# Fitting a minibinder to a Chitinophaga DUF7878 protein

A leucine at the start of a helix marks this site on a DUF7878 domain-containing protein from Chitinophaga, where nonpolar patches lie among charged side chains.

Target sequence: MVKITFQITDTPTADTGLDALAYMEGDMQIHLHNTLFVSLPRTLLLDFAGFAQRWLDNHETSPSAYLPMNQEEAVLSIEKAGAGHYRITAANAEKGDFPPVKEEHVAEAFAKFLDELEKELRK

Starting binder, 74 residues: QNEEEDFKFFRELVKLARANADGFVGRIILRHLKKAQAEIEKIKDPRERREARRELDRHAERVKEFIEYEMAYQ

In silico complex, binder last:
């Protein structure tokens, strides 16, 4: 099971302009198997949305890594680990055992993140 | 007033977002650009409207940099 949650730290308003939308930050948490796997503070949420959509579009042929535009190293990696399963790793992951997750659970979590982010941006 | 100078980066950004509207990022930005333009057109005072256009264009320059980054594979 995969669950992604986020809290926008500075919500764009009508007066904040377009760049506040593009560079909007939030604190993000990823839970694997009902256990906190990683906390990603000050994440560029629209930048992560781009990564999530790209993974939804095509993830079969190569490992995927999220390299935030404001960082030099990937903070999250998703690699195939058997039929229909993926291993998620992160530089700052919590200590513990995090077995691979099903493809449909990753896809569901990414799709839900995108939907919730879009709802937040509508006001 | 020369409206083309006031909207230089905004026009470029609309073109870029429209070309990428099939993706989540491009679609969201294009929608927001349309809303911002519509709000500016409601401003009755020509001086206030011109200043709002210039302000929007300054933000559009930075957003164009963002989209260009997202379109580049990393």
């Amino acid at each position: 099971m995969v669950k992604i949650t986020f809290q926008i730290t500075d919500t764009p308003t009508a007066d904040t302009g377009l760049d506040a939308l593009a560079y909007m930050e939030g604190d993000m948490q990823i839970h694997l198997h009902n256990t906190l796997f990683v906390s990603l503070p000050r994440t560029l949420l629209l930048d992560f949305a781009g990564f999530a959509q790209r993974w939804l579009d095509n993830h079969e042929t190569s490992p995927s890594a999220y390299l935030p535009m404001n960082q030099e190293e990937a903070v999250l990696s998703i690699e195939k680990a058997g039929a229909g399963h993926y291993r998620i790793t992160a530089a700052n992951a919590e200590k513990g055992d995090f077995p691979p997750v099903k493809e449909e659970h990753v896809a569901e979590a990414f799709a839900k993140f995108l939907d919730e982010l879009e709802k937040e941006l509508r006001k | 007033q020369n409206e083309e100078e006031d909207f230089k980066f905004f026009r470029e950004l609309v073109k870029l977002a429209r070309a990428n509207a099939d993706g989540f990022v491009g679609r969201i930005i294009l929608r927001h650009l349309k809303k911002a333009q519509a709000e500016i057109e409601k401003i009755k005072d020509p001086r206030e409207r011109r200043e709002a256009r210039r302000e929007l264009d300054r933000h559009a320059e930075r957003v164009k940099e963002f989209i260009e980054y997202e379109m580049a594979y990393q």

The leucine is target L18, and the binder meets the site with helices 2 and 3. Every structure here is predicted, and every outcome is computed from those structures rather than measured. All mutations are in the binder. Each mutant is built on and compared with the reference, the best design so far.

## I28->V/F66->V/Y69->F

In helix 2, I28 touches target L21 and E118. In helix 3, F66 spans target A22, Y23, L46, D47 and M69, and Y69 also meets M69. Is this mutant predicted to bind worse than the reference?

Yes, it is worse. V28 shifts to target L121 and F69 keeps M69, but V66 no longer reaches target L46 or D47. Losing the broad ring at 66 may matter, though the three mutations cannot be separated.

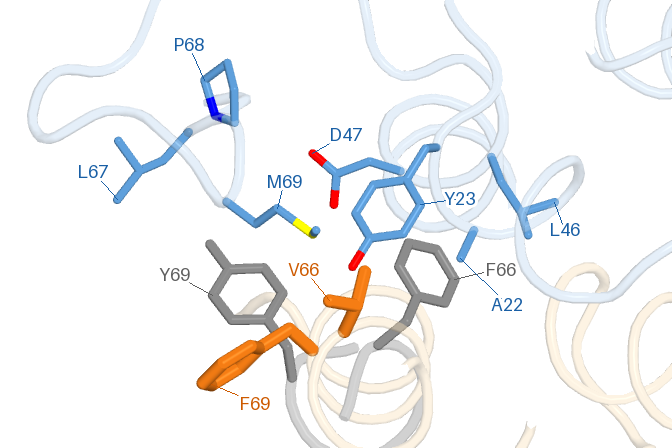
F66->V/Y69->F, with old side chains gray, new ones orange, and target residues including A22, Y23, L46 and M69 blue. Dashes in these pictures mark polar contacts in a single prediction; the text follows the consensus of the predictions, so the two can differ.

## H59->Q

H59, in helix 3, lies against target G17, L18 and D19, hydrogen bonding to D19. Is the mutant worth synthesizing for tighter binding?

Likely so: it is predicted to bind better and becomes the reference. Q59 hydrogen bonds to the backbone of target L18 instead. A flexible amide probably suits the exposed backbone at the start of a helix.

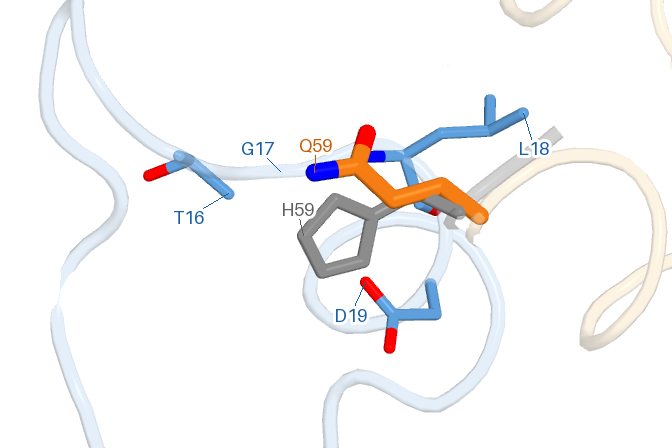
H59->Q beside target T16, G17, L18 and D19.

## I29->Y/R62->E/E65->I

I29, in helix 2, touches target L18. In helix 3, R62 forms a salt bridge with target D19, and E65 touches target M69. True or false: this mutant is predicted to outperform the reference?

False, it underperforms. Y29 hydrogen bonds to the target backbone at L18 and A22, but E62 and I65 make no lasting contact. Replacing the partner of target D19 with another acid is one plausible cost.

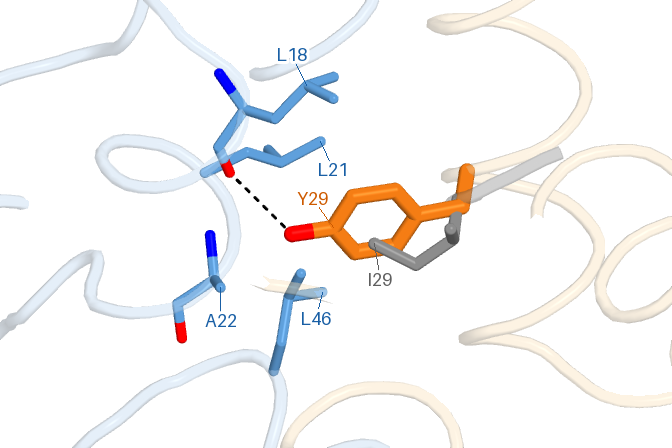
I29->Y beside target L18, L21, A22 and L46.

## V25->P/R31->E/E70->Q

In helix 2, V25 grazes target L46 and G50, and R31 pairs with target E118. E70, in helix 3, pairs with target R54. Would dropping this mutant mean missing a better binder?

No, predicted binding declines sharply. P25 touches target L46, E31 pairs with target R122 but sits near acidic E118, and Q70 hydrogen bonds to target D47 and R54. Proline may strain the helix, and neutral Q70 gives up a salt bridge.

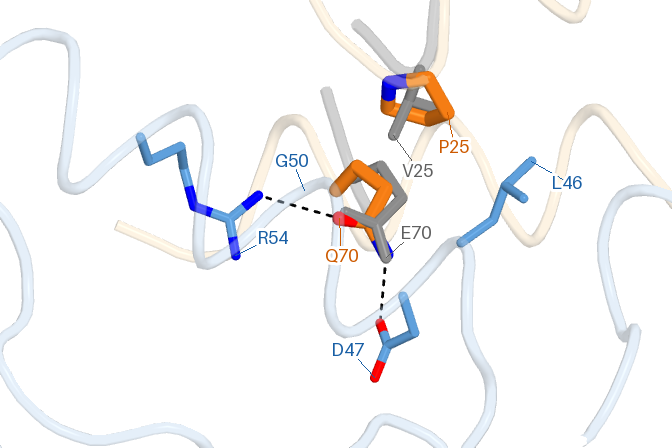
V25->P/E70->Q beside target L46, D47, G50 and R54.

## I28->E/Y69->R/Y73->L

I28 rests on target E118 and L121. Y69 touches target M69 and bonds to the L67 backbone, while Y73, late in helix 3, touches target R54 and P63. Is any binding penalty predicted?

None; it is a gain, and this mutant becomes the reference. E28 forms a salt bridge with target R122 despite nearby E118. R69 adds one with target D47 while keeping the old contacts, and L73 stays on target R54. The new charge pairs probably help, though neither is tested alone.

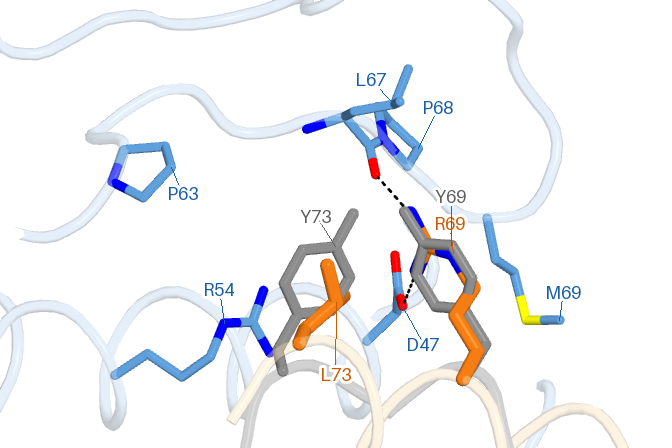
Y69->R/Y73->L beside target D47, R54, L67 and M69.

## F66->Y/E70->N/L73->E

F66 covers the patch around target A22 and L46, E70 pairs with target R54, and L73 leans on that same arginine. Is the target expected to be bound less tightly?

Yes, less tightly. Y66 gains bonds to the target backbone but leaves L46, N70 trades the salt bridge for a hydrogen bond to target D47, and E73 only skims target R54. The new bonds apparently do not repay the losses.

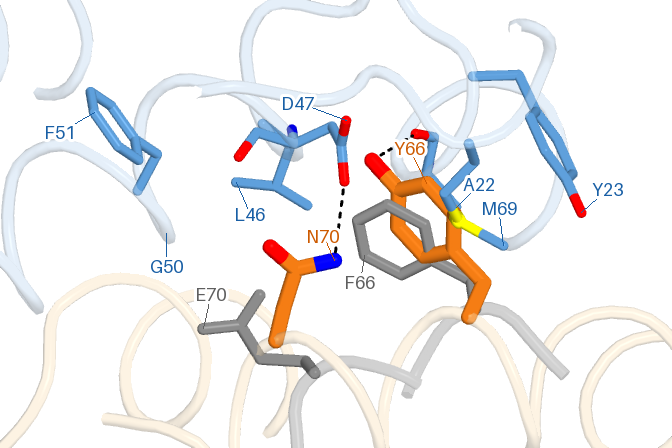
F66->Y/E70->N beside target A22, Y23, L46 and D47.

## I29->Y

I29 now only brushes target L18, L21 and L46. Is tyrosine here, on its own, predicted to bind worse than the reference?

Yes, it is worse. Yet Y29 presses against all three and target A22, and hydrogen bonds to the backbone of target L18 and A22. The contacts do not explain the loss; perhaps the ring crowds the interface.

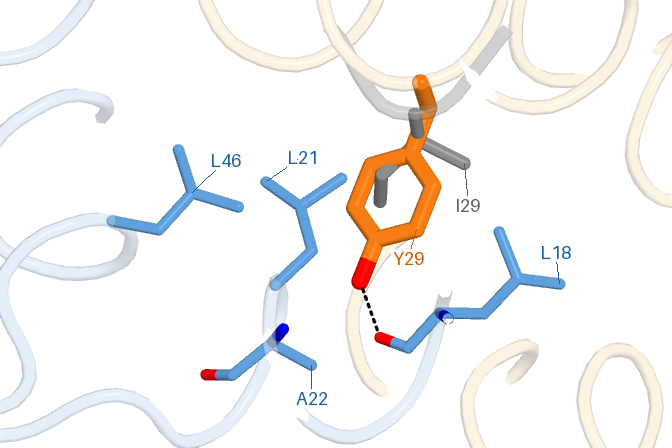
I29->Y among target L18, L21, A22 and L46.

## R27->V/E28->P/I29->W

Along helix 2, R27 lies near target R122, E28 pairs with it, and I29 lightly meets target L18, L21 and L46. Does this mutant merit synthesis for tighter binding?

No, it is predicted to bind far worse. It has no reliable placement on the target, so no contacts can be read. A proline within the helix and a bulky tryptophan are both suspects.

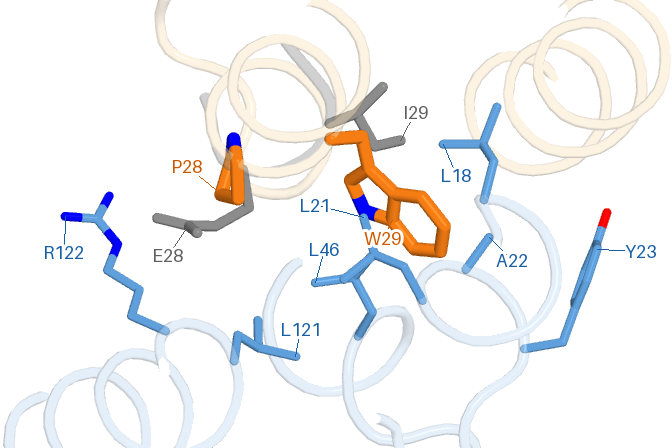
E28->P/I29->W laid onto the reference pose, near target L18, L21, L46 and R122.

## R31->V/A60->F/E70->K

R31 touches target R122 and bonds to the L121 backbone. A60, in helix 3, grazes target L18, and E70 pairs with target R54. True or false: the mutant beats the reference in predicted binding?

False, it falls far short, and its pose is uncertain. K70 would put a positive charge by target R54, and phenylalanine may not fit where alanine sits.

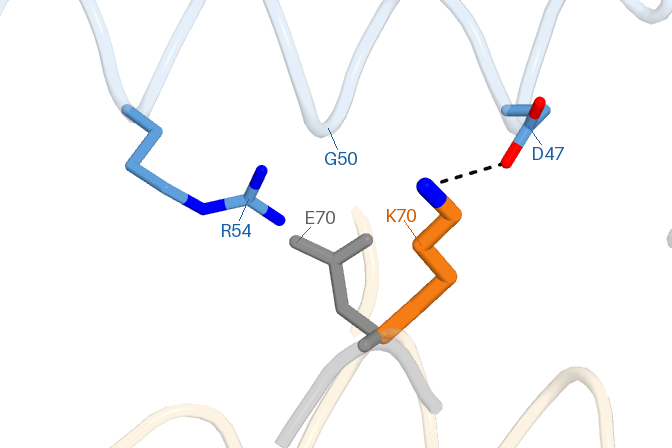
E70->K beside target D47, G50 and R54.

## R31->K/Q59->L/R69->W

R31, Q59 and R69 hydrogen bond to the target backbone at L121, L18 and L67 respectively, and R69 also pairs with target D47. Would leaving this mutant out forfeit a better binder?

No, computed binding drops steeply, with no trustworthy pose. Leucine cannot make the side-chain hydrogen bond of Q59, nor tryptophan the salt bridge of R69, which may explain the drop.

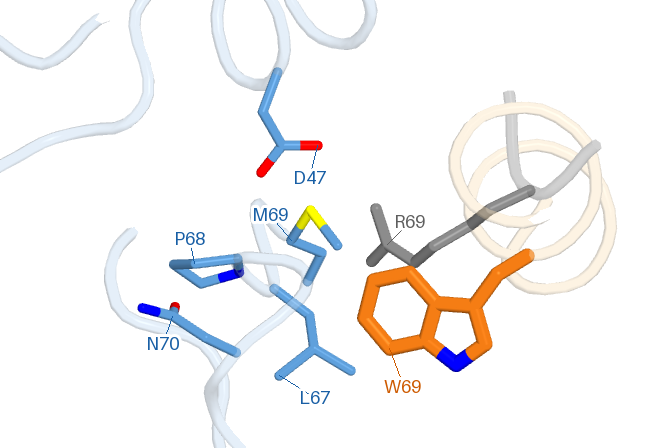
R69->W beside target D47, L67 and M69.

## H32->R/L33->A/A36->N

In helix 2, H32 touches target L18 and L21, L33 touches target L18, and A36 has no steady partner. Do these mutations carry a predicted penalty?

No, they bring a bonus, and the mutant becomes the reference. R32 keeps both leucine contacts and hydrogen bonds to the side chain and backbone of target T16. A33 still meets target L18, and N36 skims target T16 to L18. Arginine's reach to the loop is a likely contributor, though not isolated.

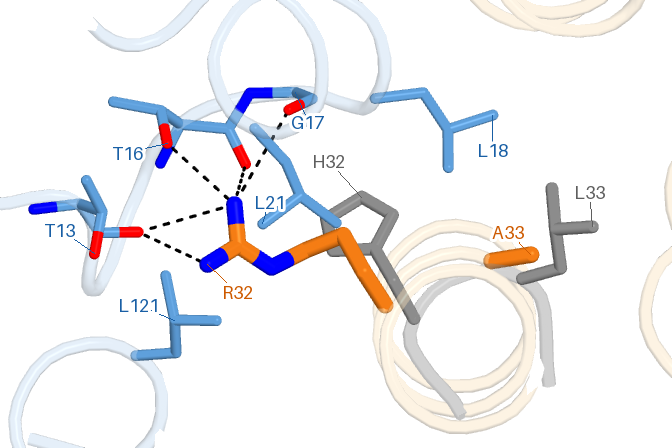
H32->R/L33->A beside target T16, L18 and L21.

## F10->G/L13->P/E28->K

F10 and L13 reach from helix 1 to target L18, while E28 pairs with target R122. Will the modelled hold on the target loosen?

Yes, greatly. G10 and P13 both leave target L18, and K28 pairs with target E118 instead of R122. Glycine and proline may also destabilize helix 1, so the charge reversal cannot be judged alone.

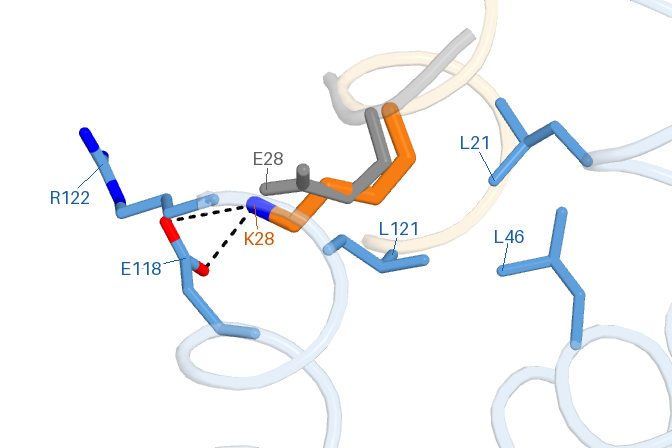
E28->K beside target L46, E118, L121 and R122.

## F10->M/L13->F/E28->D

Again F10 and L13 sit against target L18, and E28 meets target L121 and R122. Is this chemically milder set predicted to bind worse than the reference?

Yes, far worse, and there is no dependable pose to show why. Reshaped side chains might disturb the helix bundle, and the shorter aspartate might reach target R122 poorly.

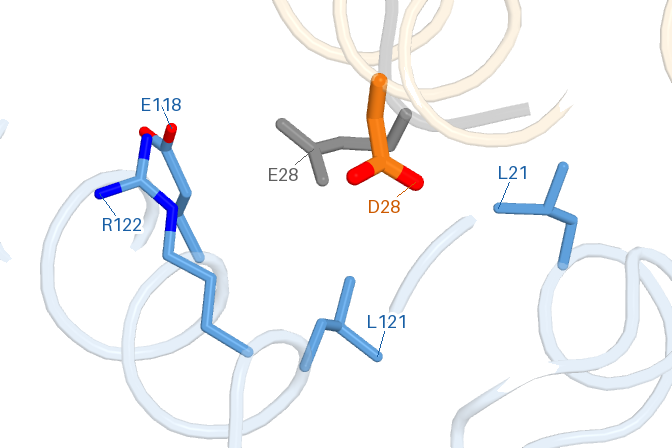
E28->D beside target L21, E118, L121 and R122.

## E28->Q/R32->H/L73->D

E28 pairs with target R122, R32 bonds to target T16, and L73 rests on target R54. Is this one worth making for a tighter binder?

No, it is expected to bind worse. Q28 hydrogen bonds to target E118 but loses the salt bridge, and H32 loses target T16. Those losses seem to outweigh new salt bridges from D73 to target R54 and from R31 to target E118.

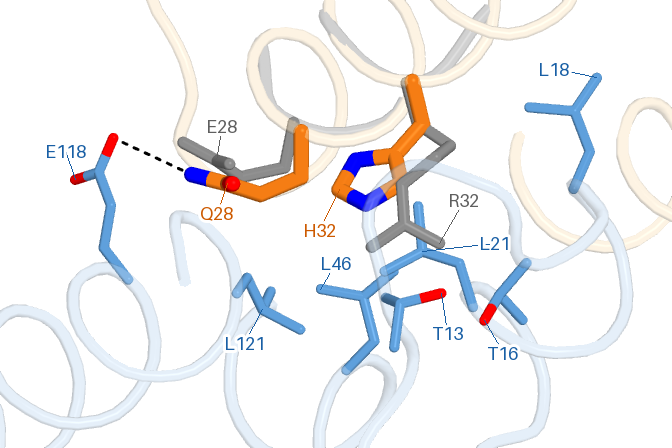
E28->Q/R32->H beside target T16, L18, L21 and E118.

## E28->L/A33->V/E70->K

E28 and E70 pair with target R122 and R54 respectively, and A33 touches target L18. True or false: the prediction puts this mutant ahead of the reference?

False, it is far behind, with no convincing placement. Neither L28 nor K70 can form a salt bridge with arginine, a plausible cause. The effect of V33 stays unknown.

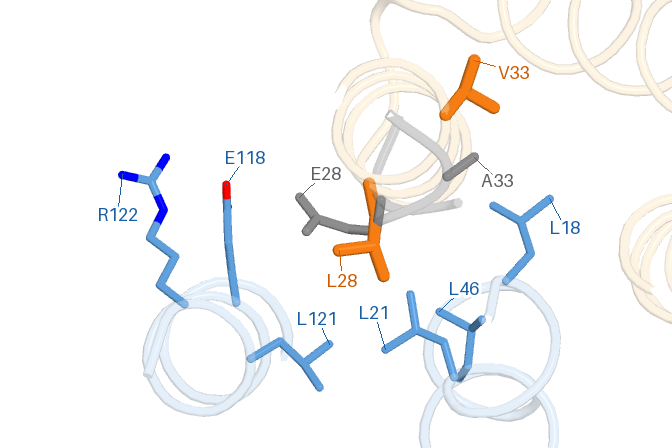
E28->L/A33->V beside target L18, L21, L121 and R122.

## I29->V/N36->G/F66->E

I29 touches target L46, N36 skims target T16 to L18, and F66 covers target A22, Y23, L46, D47 and M69. Would skipping this mutant mean overlooking an improvement?

No, predicted binding is much poorer and the pose unresolved. E66 would bring an acid onto a largely nonpolar patch beside target D47, which is probably costly, and glycine may loosen helix 2.

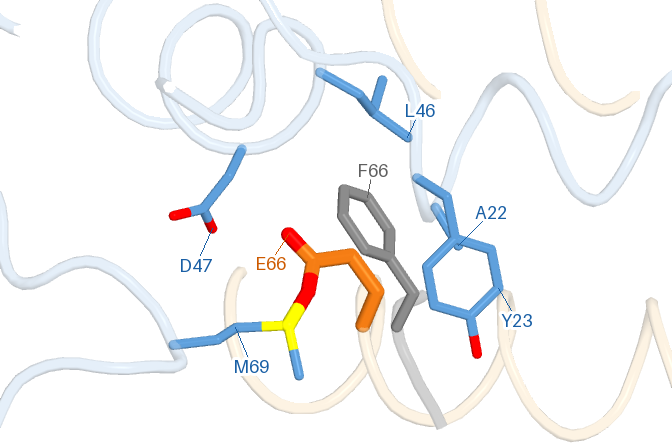
F66->E beside target A22, Y23, L46, D47 and M69.

## A21->E

A21 sits in a binder loop without a lasting target contact. Is there a computed penalty for glutamate here?

None, and no bonus either: it is about the same, so the reference stays. E21 also finds no partner, which likely explains the tie despite small contact shifts elsewhere.

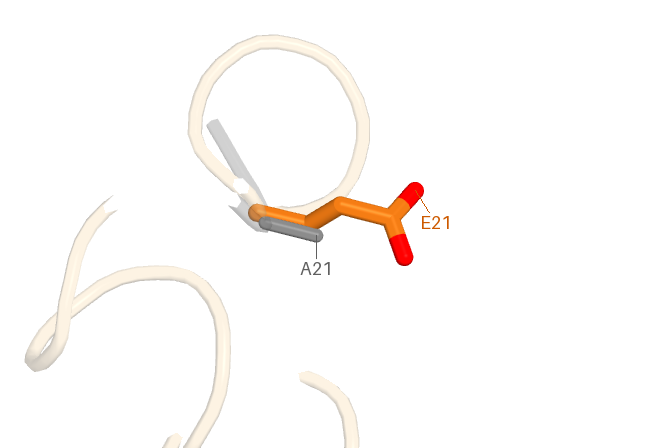
A21->E, with no target residue close enough to draw.

## R31->I/R32->V/E70->I

R31 lies against target R122, R32 bonds to target T16, and E70 touches target G50 and pairs with R54. Is the target predicted to be held less tightly?

Yes, less tightly. I31 hardly reaches target R122, V32 meets target G17 and L21 but not T16, and I70 settles on target L46 and D47. R69 also loses its salt bridge to target D47. Nonpolar contact seems a poor substitute for these polar links.

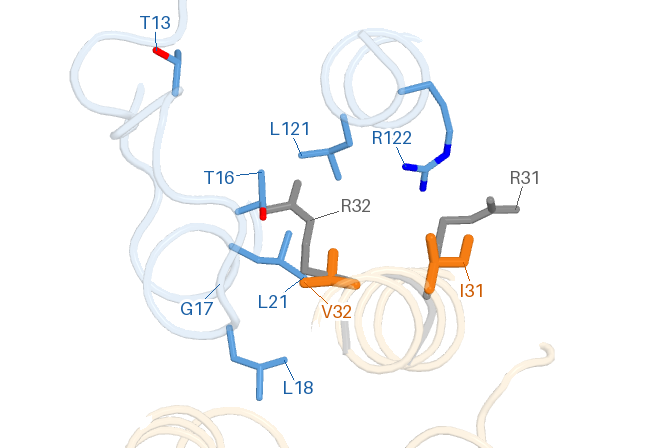
R31->I/R32->V beside target T16, G17, L21 and R122.

## K35->W/R62->E/R69->W

K35, in helix 2, bonds to the backbone of target A14, while R62 and R69 pair with target D19 and D47. Is this mutant worse than the reference in predicted binding?

Yes, by a wide margin. W35 only grazes target A14, E62 faces the like charge of target D19, and W69 keeps only target M69. R32 also loses its bond to the target T16 backbone. The combined loss of polar links probably accounts for the fall.

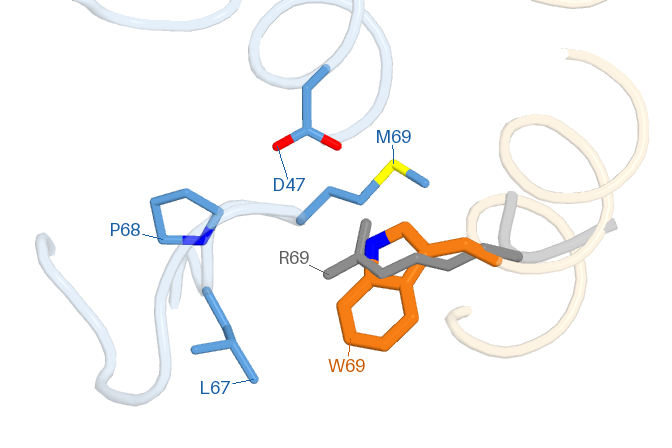
R69->W beside target D47, L67, P68 and M69.

## What this target wants from a binder

The best design carries H59->Q, I28->E/Y69->R/Y73->L and H32->R/L33->A/A36->N, and is predicted to bind far better than the start.

Its sequence: QNEEEDFKFFRELVKLARANADGFVGREILRRAKKNQAEIEKIKDPRERREARRELDRQAERVKEFIEREMALQ

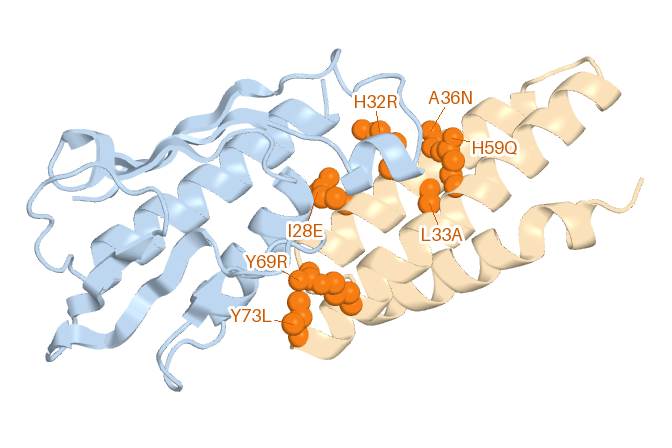
The whole final complex, with the target pale blue, the binder pale orange, and side chains that differ from the start as orange spheres.

The predictions favor a nonpolar center. F66 covers the patch around target A22, Y23 and L46, while F10, L13, A33, L56 and V63 surround target L18. F24, never mutated, lies against target L46, L114, L117 and L121.

Around that center they favor complementary charges: glutamates at binder positions 28 and 70 for target R122 and R54, and arginines at 62 and 69 for target D19 and D47. They also favor long polar side chains that reach the target backbone, as Q59 does at L18, R32 at T16 and K35 at A14. Of these, only Q59 is supported by a single mutation; the rest are inferred from combinations.

The predictions disfavor tyrosine at binder position 29, despite its added contacts. Mutants that put proline or glycine into helices, replace F66, reverse the charge at 62 or remove the acid at 70 also fare worse, though each carries other mutations too.